# Side-chain replacements in a minibinder against a RelE/ParE family toxin

The target was a RelE/ParE family toxin from a type II toxin-antitoxin system of Actinomycetota. Its binding site lay mainly on helices and a neighbouring strand.

Target sequence: MGRGRGRIAQPLSVTRRVIIRPAAEQDITDAVDWYAGRAPEQIGRFLDELAAAVTRSAESPRLFRTVHREVRRAALRVFPYFVWFVLDDDADLVRVIAVTHYRRDPAVVRSRLEG

Starting design, a 76-residue minibinder: SLEAFVDSLERVLRNIRDAEVPVVLAKLFRRIFIKILRRRRRRRRGGSEAEEAAEEADERRMAELYEEAVRRAERQ

Computed backbone of the complex, before any changes:
């Protein structure tokens, strides 16, 4: 059960399914729309970092400690956004429930746990 | 600007081609770019029929560029 967790020399070989919840899709849409109006040249970099964060969450979700109940958080490297996700072990699944700016009240994330 | 937005789309499409992006995100990013392009063009409301037709043609062109980039990525 705990054997080889985090210590296996087979990196990338096991990637969990990823589901992006509709509210998280809207979060990403809103962020990209904001950049499109103010700094459109940054959109590609933002999405690259978002994709990297989601990929790391799917590959090694337990490296991200839970911060509220079952919710884990991965930060983008340069952009001030968190990817909030839940790990569903019995389905081998990562559900991205929110993508929020650092200044956003985390109560939004908590309200999404009930859905 | 529209040019900067298109450049960003091209960057995303290259990353899809190089297999650096999970498929679920590639599909999501396509939907987002098309949705935002439509919003940006519609915000010029009150445009003539010619302006609306031009916006529709640009949207169609962007969708075609996206599909072409995906086809190139699949050949790798």
């Amino acid at each position: 059960m705990g054997r080889g967790r985090g210590r296996i020399a087979q990196p990338l070989s096991v990637t969990r399914r990823v589901i992006i919840r509709p509210a998280a899709e809207q979060d990403i849409t809103d962020a990209v729309d904001w950049y499109a109006g103010r700094a459109p040249e940054q959109i590609g970099r933002f999405l690259d970092e978002l994709a990297a964060a989601v990929t790391r969450s799917a590959e090694s979700p337990r490296l991200f400690r839970t911060v509220h109940r079952e919710v884990r958080r991965a930060a983008l490297r340069v952009f001030p956004y968190f990817v909030w996700f839940v790990l569903d072990d019995d389905a081998d699944l990562v559900r991205v429930i929110a993508v929020t700016h650092y200044r956003r009240d985390p109560a939004v994330v908590r309200s999404r746990l009930e859905g | 600007s529209l040019e900067a937005f298109v450049d960003s789309l091209e960057r995303v499409l290259r990353n899809i081609r190089d297999a650096e992006v999970p498929v679920v995100l590639a599909k999501l990013f396509r939907r987002i770019f098309i949705k935002i392009l439509r919003r940006r063009r519609r915000r010029r409301r009150g445009g003539s029929e010619a302006e609306e037709a031009a916006e529709e043609a640009d949207e169609r062109r962007m969708a075609e560029l996206y599909e072409e980039a995906v086809r190139r990525a699949e050949r790798q």

Binder helix 1 initially lay against target P40, I43, G44, L47 and D48, while helix 2 ran from target V18 and I20 across E25 to D33 and A36. Every structure and binding effect described here, however plausible, was computed rather than measured. Each variant was built on the running best, at first the starting design, and compared with it.

## S1M and I32V

The binder replacements S1M and I32V were expected to enhance affinity, and the variant became the running best. S1 had grazed target P40, whereas M1 grazed A36 and I43. In helix 2, the smaller valine kept target I28 and T29 but lost target V32. The binder shifted, bringing its F5 against target V32 and L47 and breaking the hydrogen bond from its N15 to target D48. Neither replacement could be credited alone.

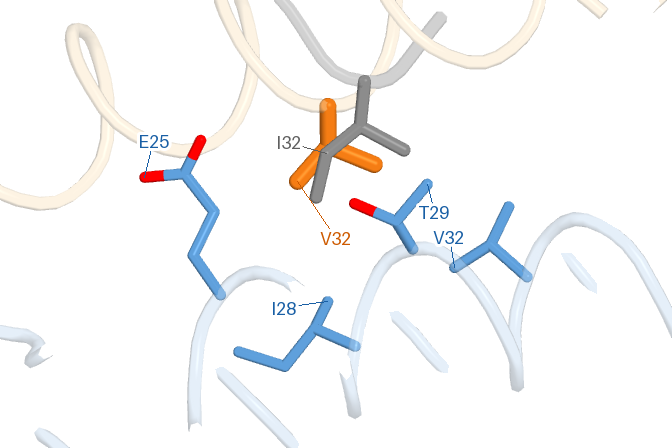
Binder I32V near target E25, I28, T29 and V32, with the old side chain gray, the new one orange and target residues blue. In every panel, a dashed line is a polar contact in that particular model; the text counts only contacts that most of the models share.

## S8D and R31K

With S8D and R31K, predicted affinity fell sharply. In helix 1, S8 had touched target L47 and hydrogen-bonded to D48; aspartate held no steady contact. In helix 2, K31 preserved the salt bridge to target E25. Repulsion between the new aspartate and target D48 was a plausible cause.

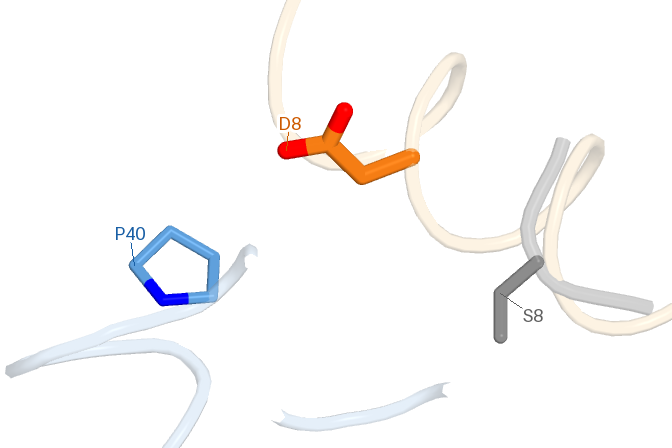
Binder S8D and target P40, with the old binder overlaid on the new pose.

## V32E and K35H

The helix 2 replacements V32E and K35H gave a far poorer predicted binder, which could not be placed reliably on the target. Binder V32 had rested on target I28 and T29, and binder K35 had paired with target E25. The combination may have pushed a negative charge against nonpolar atoms while removing a favorable positive one.

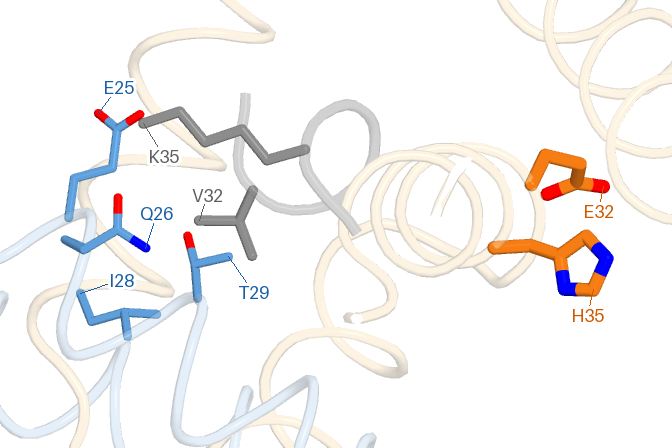
Binder V32E and K35H, overlaid on the earlier pose, with target E25, Q26, I28 and T29.

## F29I and R40I

Together, F29I and R40I in helix 2 were expected to reduce affinity greatly. F29 had lain against target L47, while R40 had only brushed target A36. Isoleucine branches close to the backbone and may have fitted poorly at position 29, but no dependable pose emerged to support that reading.

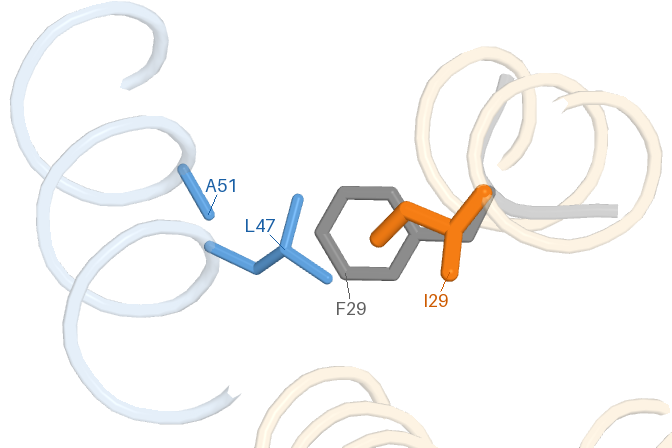
Binder F29I beside target L47 and A51.

## F5H and R40N

The variant carrying F5H and R40N was predicted to bind worse. In helix 1, F5 had covered target V32 and L47; in the shifted pose, the more polar histidine met target A36 instead. Position 40 traded a glancing contact with target A36 for one with D33. Poorer hydrophobic packing by helix 1 may have contributed.

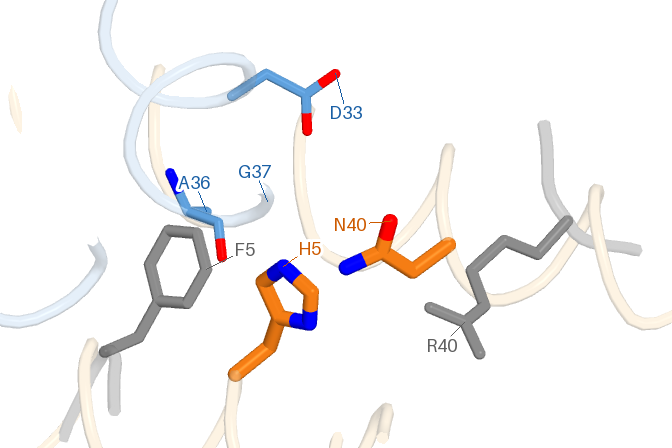
Binder F5H and R40N near target D33, A36 and G37, with the old binder overlaid on the new pose.

## R11E

Predicted affinity fell steeply with R11E alone. This helix 1 arginine had formed a salt bridge with target D48, whereas glutamate found no lasting partner. The pose moved, and binder A4 and F5 lost their packing on target I43, V32 and L47. Reversing the charge probably turned attraction into repulsion and unsettled the helix.

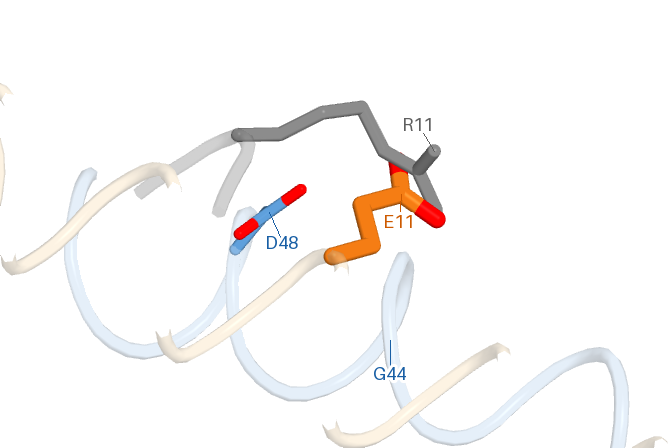
Binder R11E near target G44 and D48, with the old binder overlaid on the new pose.

## A4N and L25Y

A4N with L25Y made a poorer predicted binder. Asparagine lost the contact that alanine had made with target I43. In helix 2, tyrosine retained leucine's packing on target A51 and V54 and added hydrogen bonds to A51 and T55, but the binder shifted and its F5 left target V32 and L47. The new hydrogen bonds apparently did not make up for the disturbed packing.

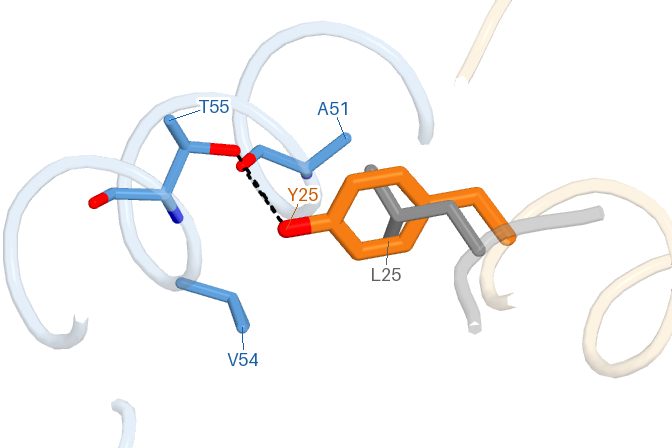
Binder L25Y with target A51, V54 and T55.

## S8H and F29M

The pair S8H and F29M was expected to reduce affinity. Histidine lay against target G44 and L47 without serine's hydrogen bond to D48, while methionine kept phenylalanine's contact with target L47. Binder A4 and V24 lost contact with target I43 and I20, respectively. Extra bulk at position 8 or the flexibility of methionine could have loosened the fit.

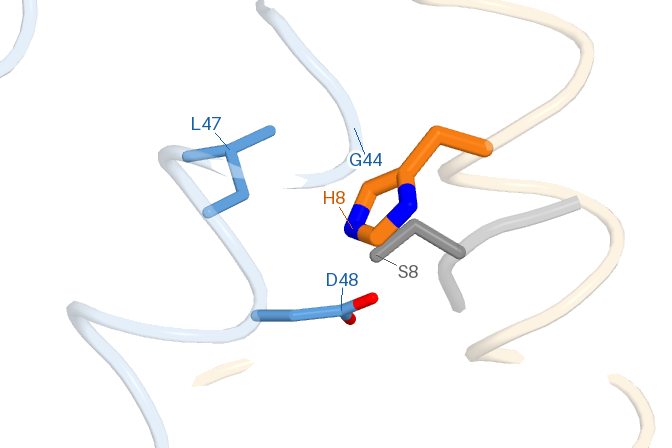
Binder S8H near target G44, L47 and D48, with the old binder overlaid on the new pose.

## A4R and F5A

After A4R and F5A in helix 1, the design was predicted to bind worse. R4 did not keep alanine's contact with target I43, and A5 merely brushed that residue, no longer reaching target V32 and L47. The pose also shifted. As with F5H, the result suggested a role for the phenyl ring, although neither variant isolated it.

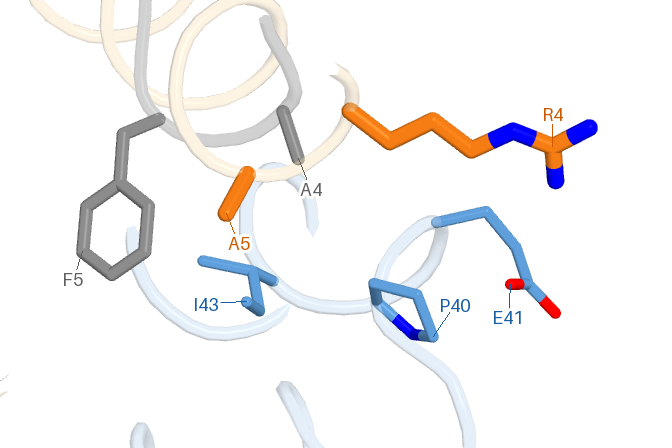
Binder F5A and A4R near target P40, E41 and I43, with the old binder overlaid on the new pose.

## F29L

F29L left predicted affinity about the same and was not carried forward. Leucine met target L47 as phenylalanine had, so this hydrophobic contact did not appear to require an aromatic ring.

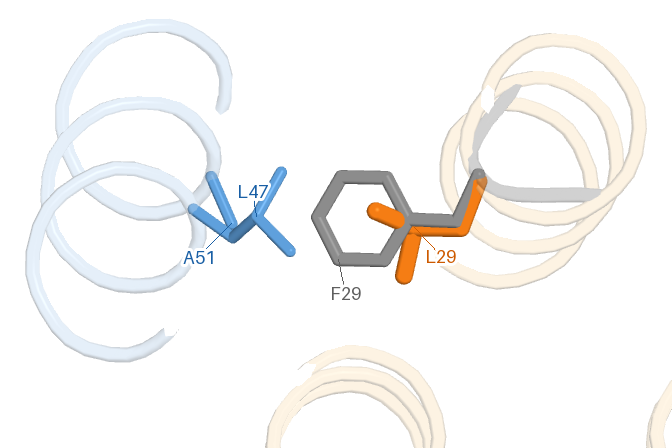
Binder F29L beside target L47 and A51.

## I36L

Predicted affinity rose greatly with I36L, which joined S1M and I32V in the running best. Isoleucine had contacted target V32 and D33; leucine kept both and also reached T29. The two side chains are isomers, but leucine branches farther from the backbone and generally suits helices better. Closer packing and a steadier helix 2 could both explain the gain.

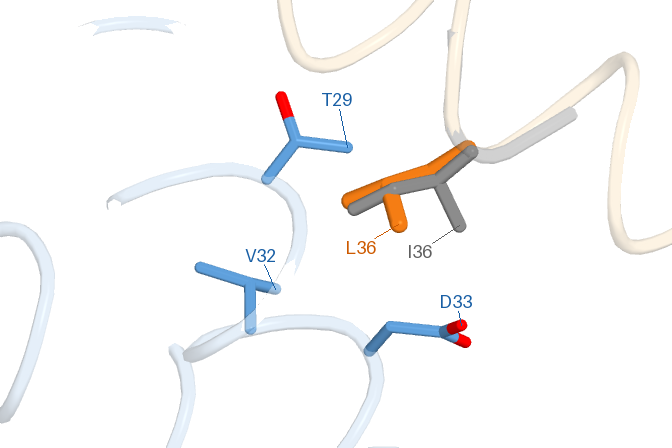
Binder I36L with target T29, V32 and D33.

## E3Q and S8A

E3Q and S8A produced a better predicted binder, and both were carried forward. Position 3 had no persistent target contact before or after. A8 stayed against target L47 while giving up serine's hydrogen bond to D48, so that bond appeared dispensable. Taken with the aspartate and histidine variants, this suggested that position 8 suited a small, uncharged residue, though it was never changed alone.

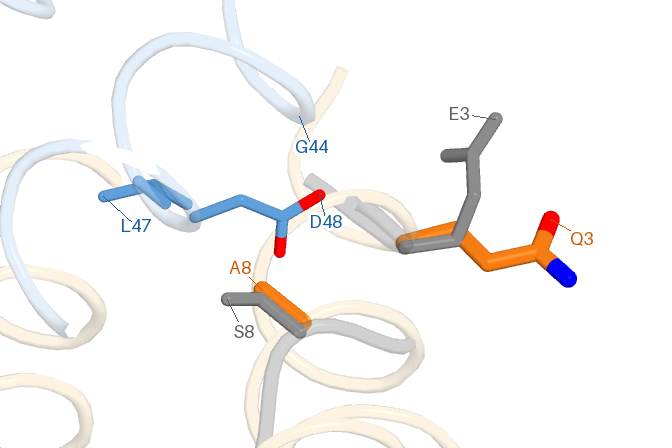
Binder S8A and E3Q with target G44, L47 and D48.

## K35I and L36V

Predicted affinity was essentially unchanged by K35I and L36V, so the running best stood. I35 remained on target T29 but lost lysine's salt bridge to E25 and hydrogen bond to Q26. The shorter V36 left target T29 and only skimmed target V32 and D33. The contacts did not explain why these losses were tolerated.

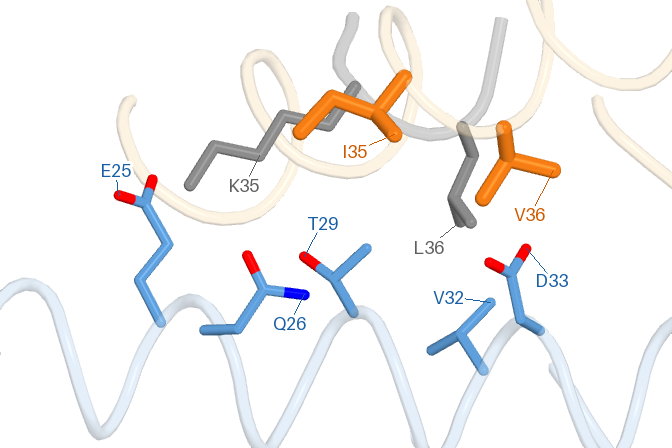
Binder L36V and K35I with target E25, Q26, T29, V32 and D33.

## V21F and V32D

With V21F and V32D in helix 2, the variant was predicted to bind far worse, and its placement was uncertain. Binder V21 had touched target T55, and binder V32 had touched target I28 and T29. As with V32E, an acid at position 32 may have been costly to bury, although crowding by F21 was also possible.

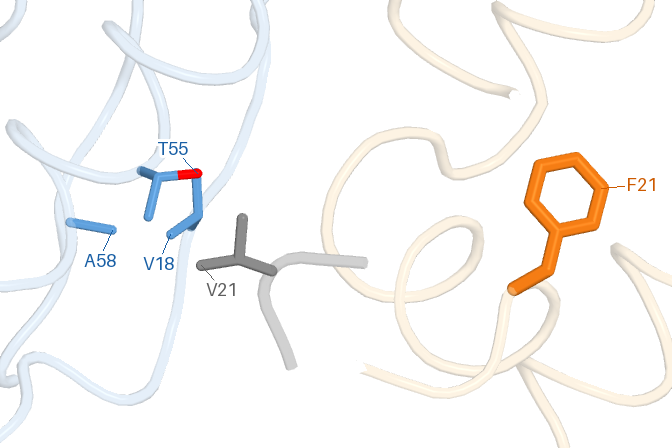
Binder V21F, overlaid on the earlier pose, with target V18, T55 and A58.

## V24W

On its own, V24W was expected to reduce affinity substantially. Tryptophan kept valine's contacts with V18 and I20 on the target strand and extended to V54. However, binder V21, L25 and L28 lost their packing on target T55, V54 and E25, respectively. The large ring probably gained its contact by displacing its neighbours.

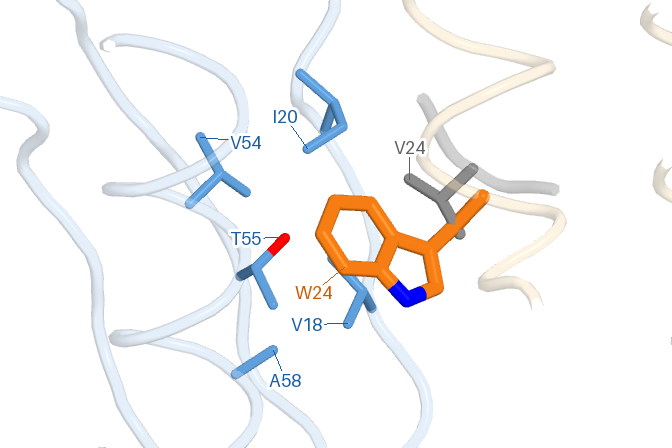
Binder V24W with target V18, I20, V54, T55 and A58.

## D18H and L28F

The variant with D18H and L28F was predicted to bind about as well as the running best and was not kept. In the binder loop, D18 had scarcely reached target V14; histidine hydrogen-bonded to the target S13 backbone and touched V14, T15, R16 and A58. F28 added target L50 to leucine's contacts with I20, E25 and I28. Why this broader interface brought no predicted gain was unclear.

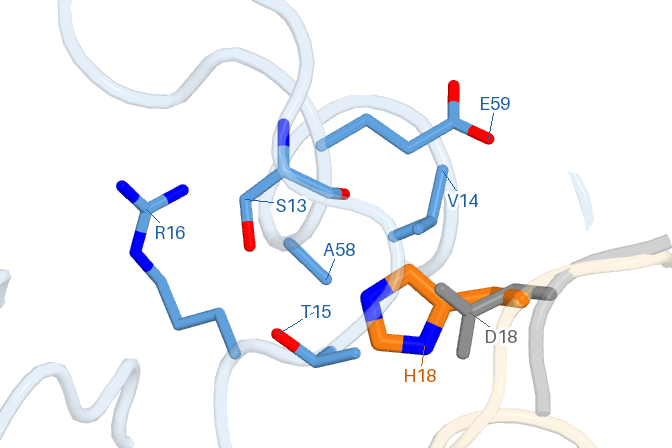
Binder D18H with target S13, V14, T15, R16, A58 and E59.

## R39Q

R39Q made little difference to predicted affinity, and arginine was retained. It had formed salt bridges from helix 2 to target D30 and D33, whereas glutamine only grazed D33. Water competes for exposed charges, which may explain why these bridges counted for little.

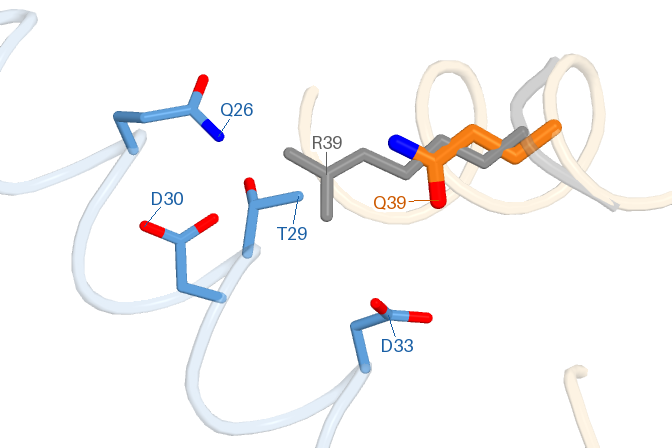
Binder R39Q with target Q26, T29, D30 and D33.

## The design with S1M, E3Q, S8A, I32V and I36L

The overall best design carried these replacements and was predicted to bind far better than the start, with a confidently modelled interface.

Final sequence: MLQAFVDALERVLRNIRDAEVPVVLAKLFRRVFIKLLRRRRRRRRGGSEAEEAAEEADERRMAELYEEAVRRAERQ

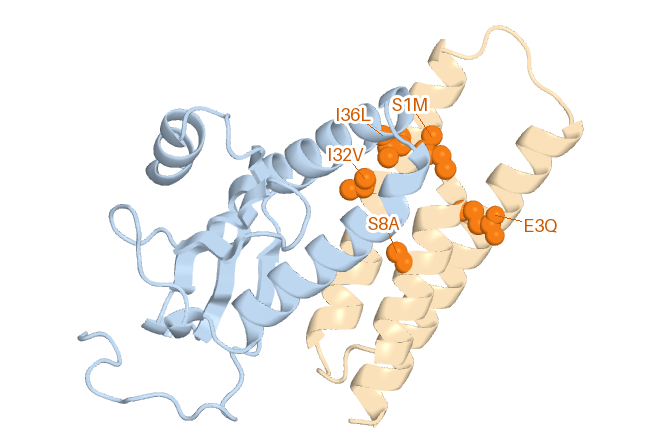
The final complex, with the target pale blue, the binder pale orange and side chains that differ from the start as orange spheres.

## What the predictions favored

On binder helix 1, the predictions favored alanine at position 4 against target I43, phenylalanine at 5 against target V32 and L47, and alanine at 8 against target L47, all inferred from paired replacements. At 11, opposite target D48, arginine was strongly preferred to glutamate.

On helix 2, they favored a closely fitted hydrophobic face: valine at 24 on target V18 and I20, leucine at 25 on target A51 and V54, leucine or phenylalanine at 28 and 29, and valine at 32 on target I28 and T29. Leucine at 36 gave the clearest predicted gain over its predecessor, although valine was tolerated alongside K35I. The salt bridges from binder positions 35 and 39 appeared optional.

The predictions argued against glutamate at binder position 11 and tryptophan at 24. With less certainty, they also disfavored acids at 8 or 32, added bulk at 4 or 8, and the loss of binder F5.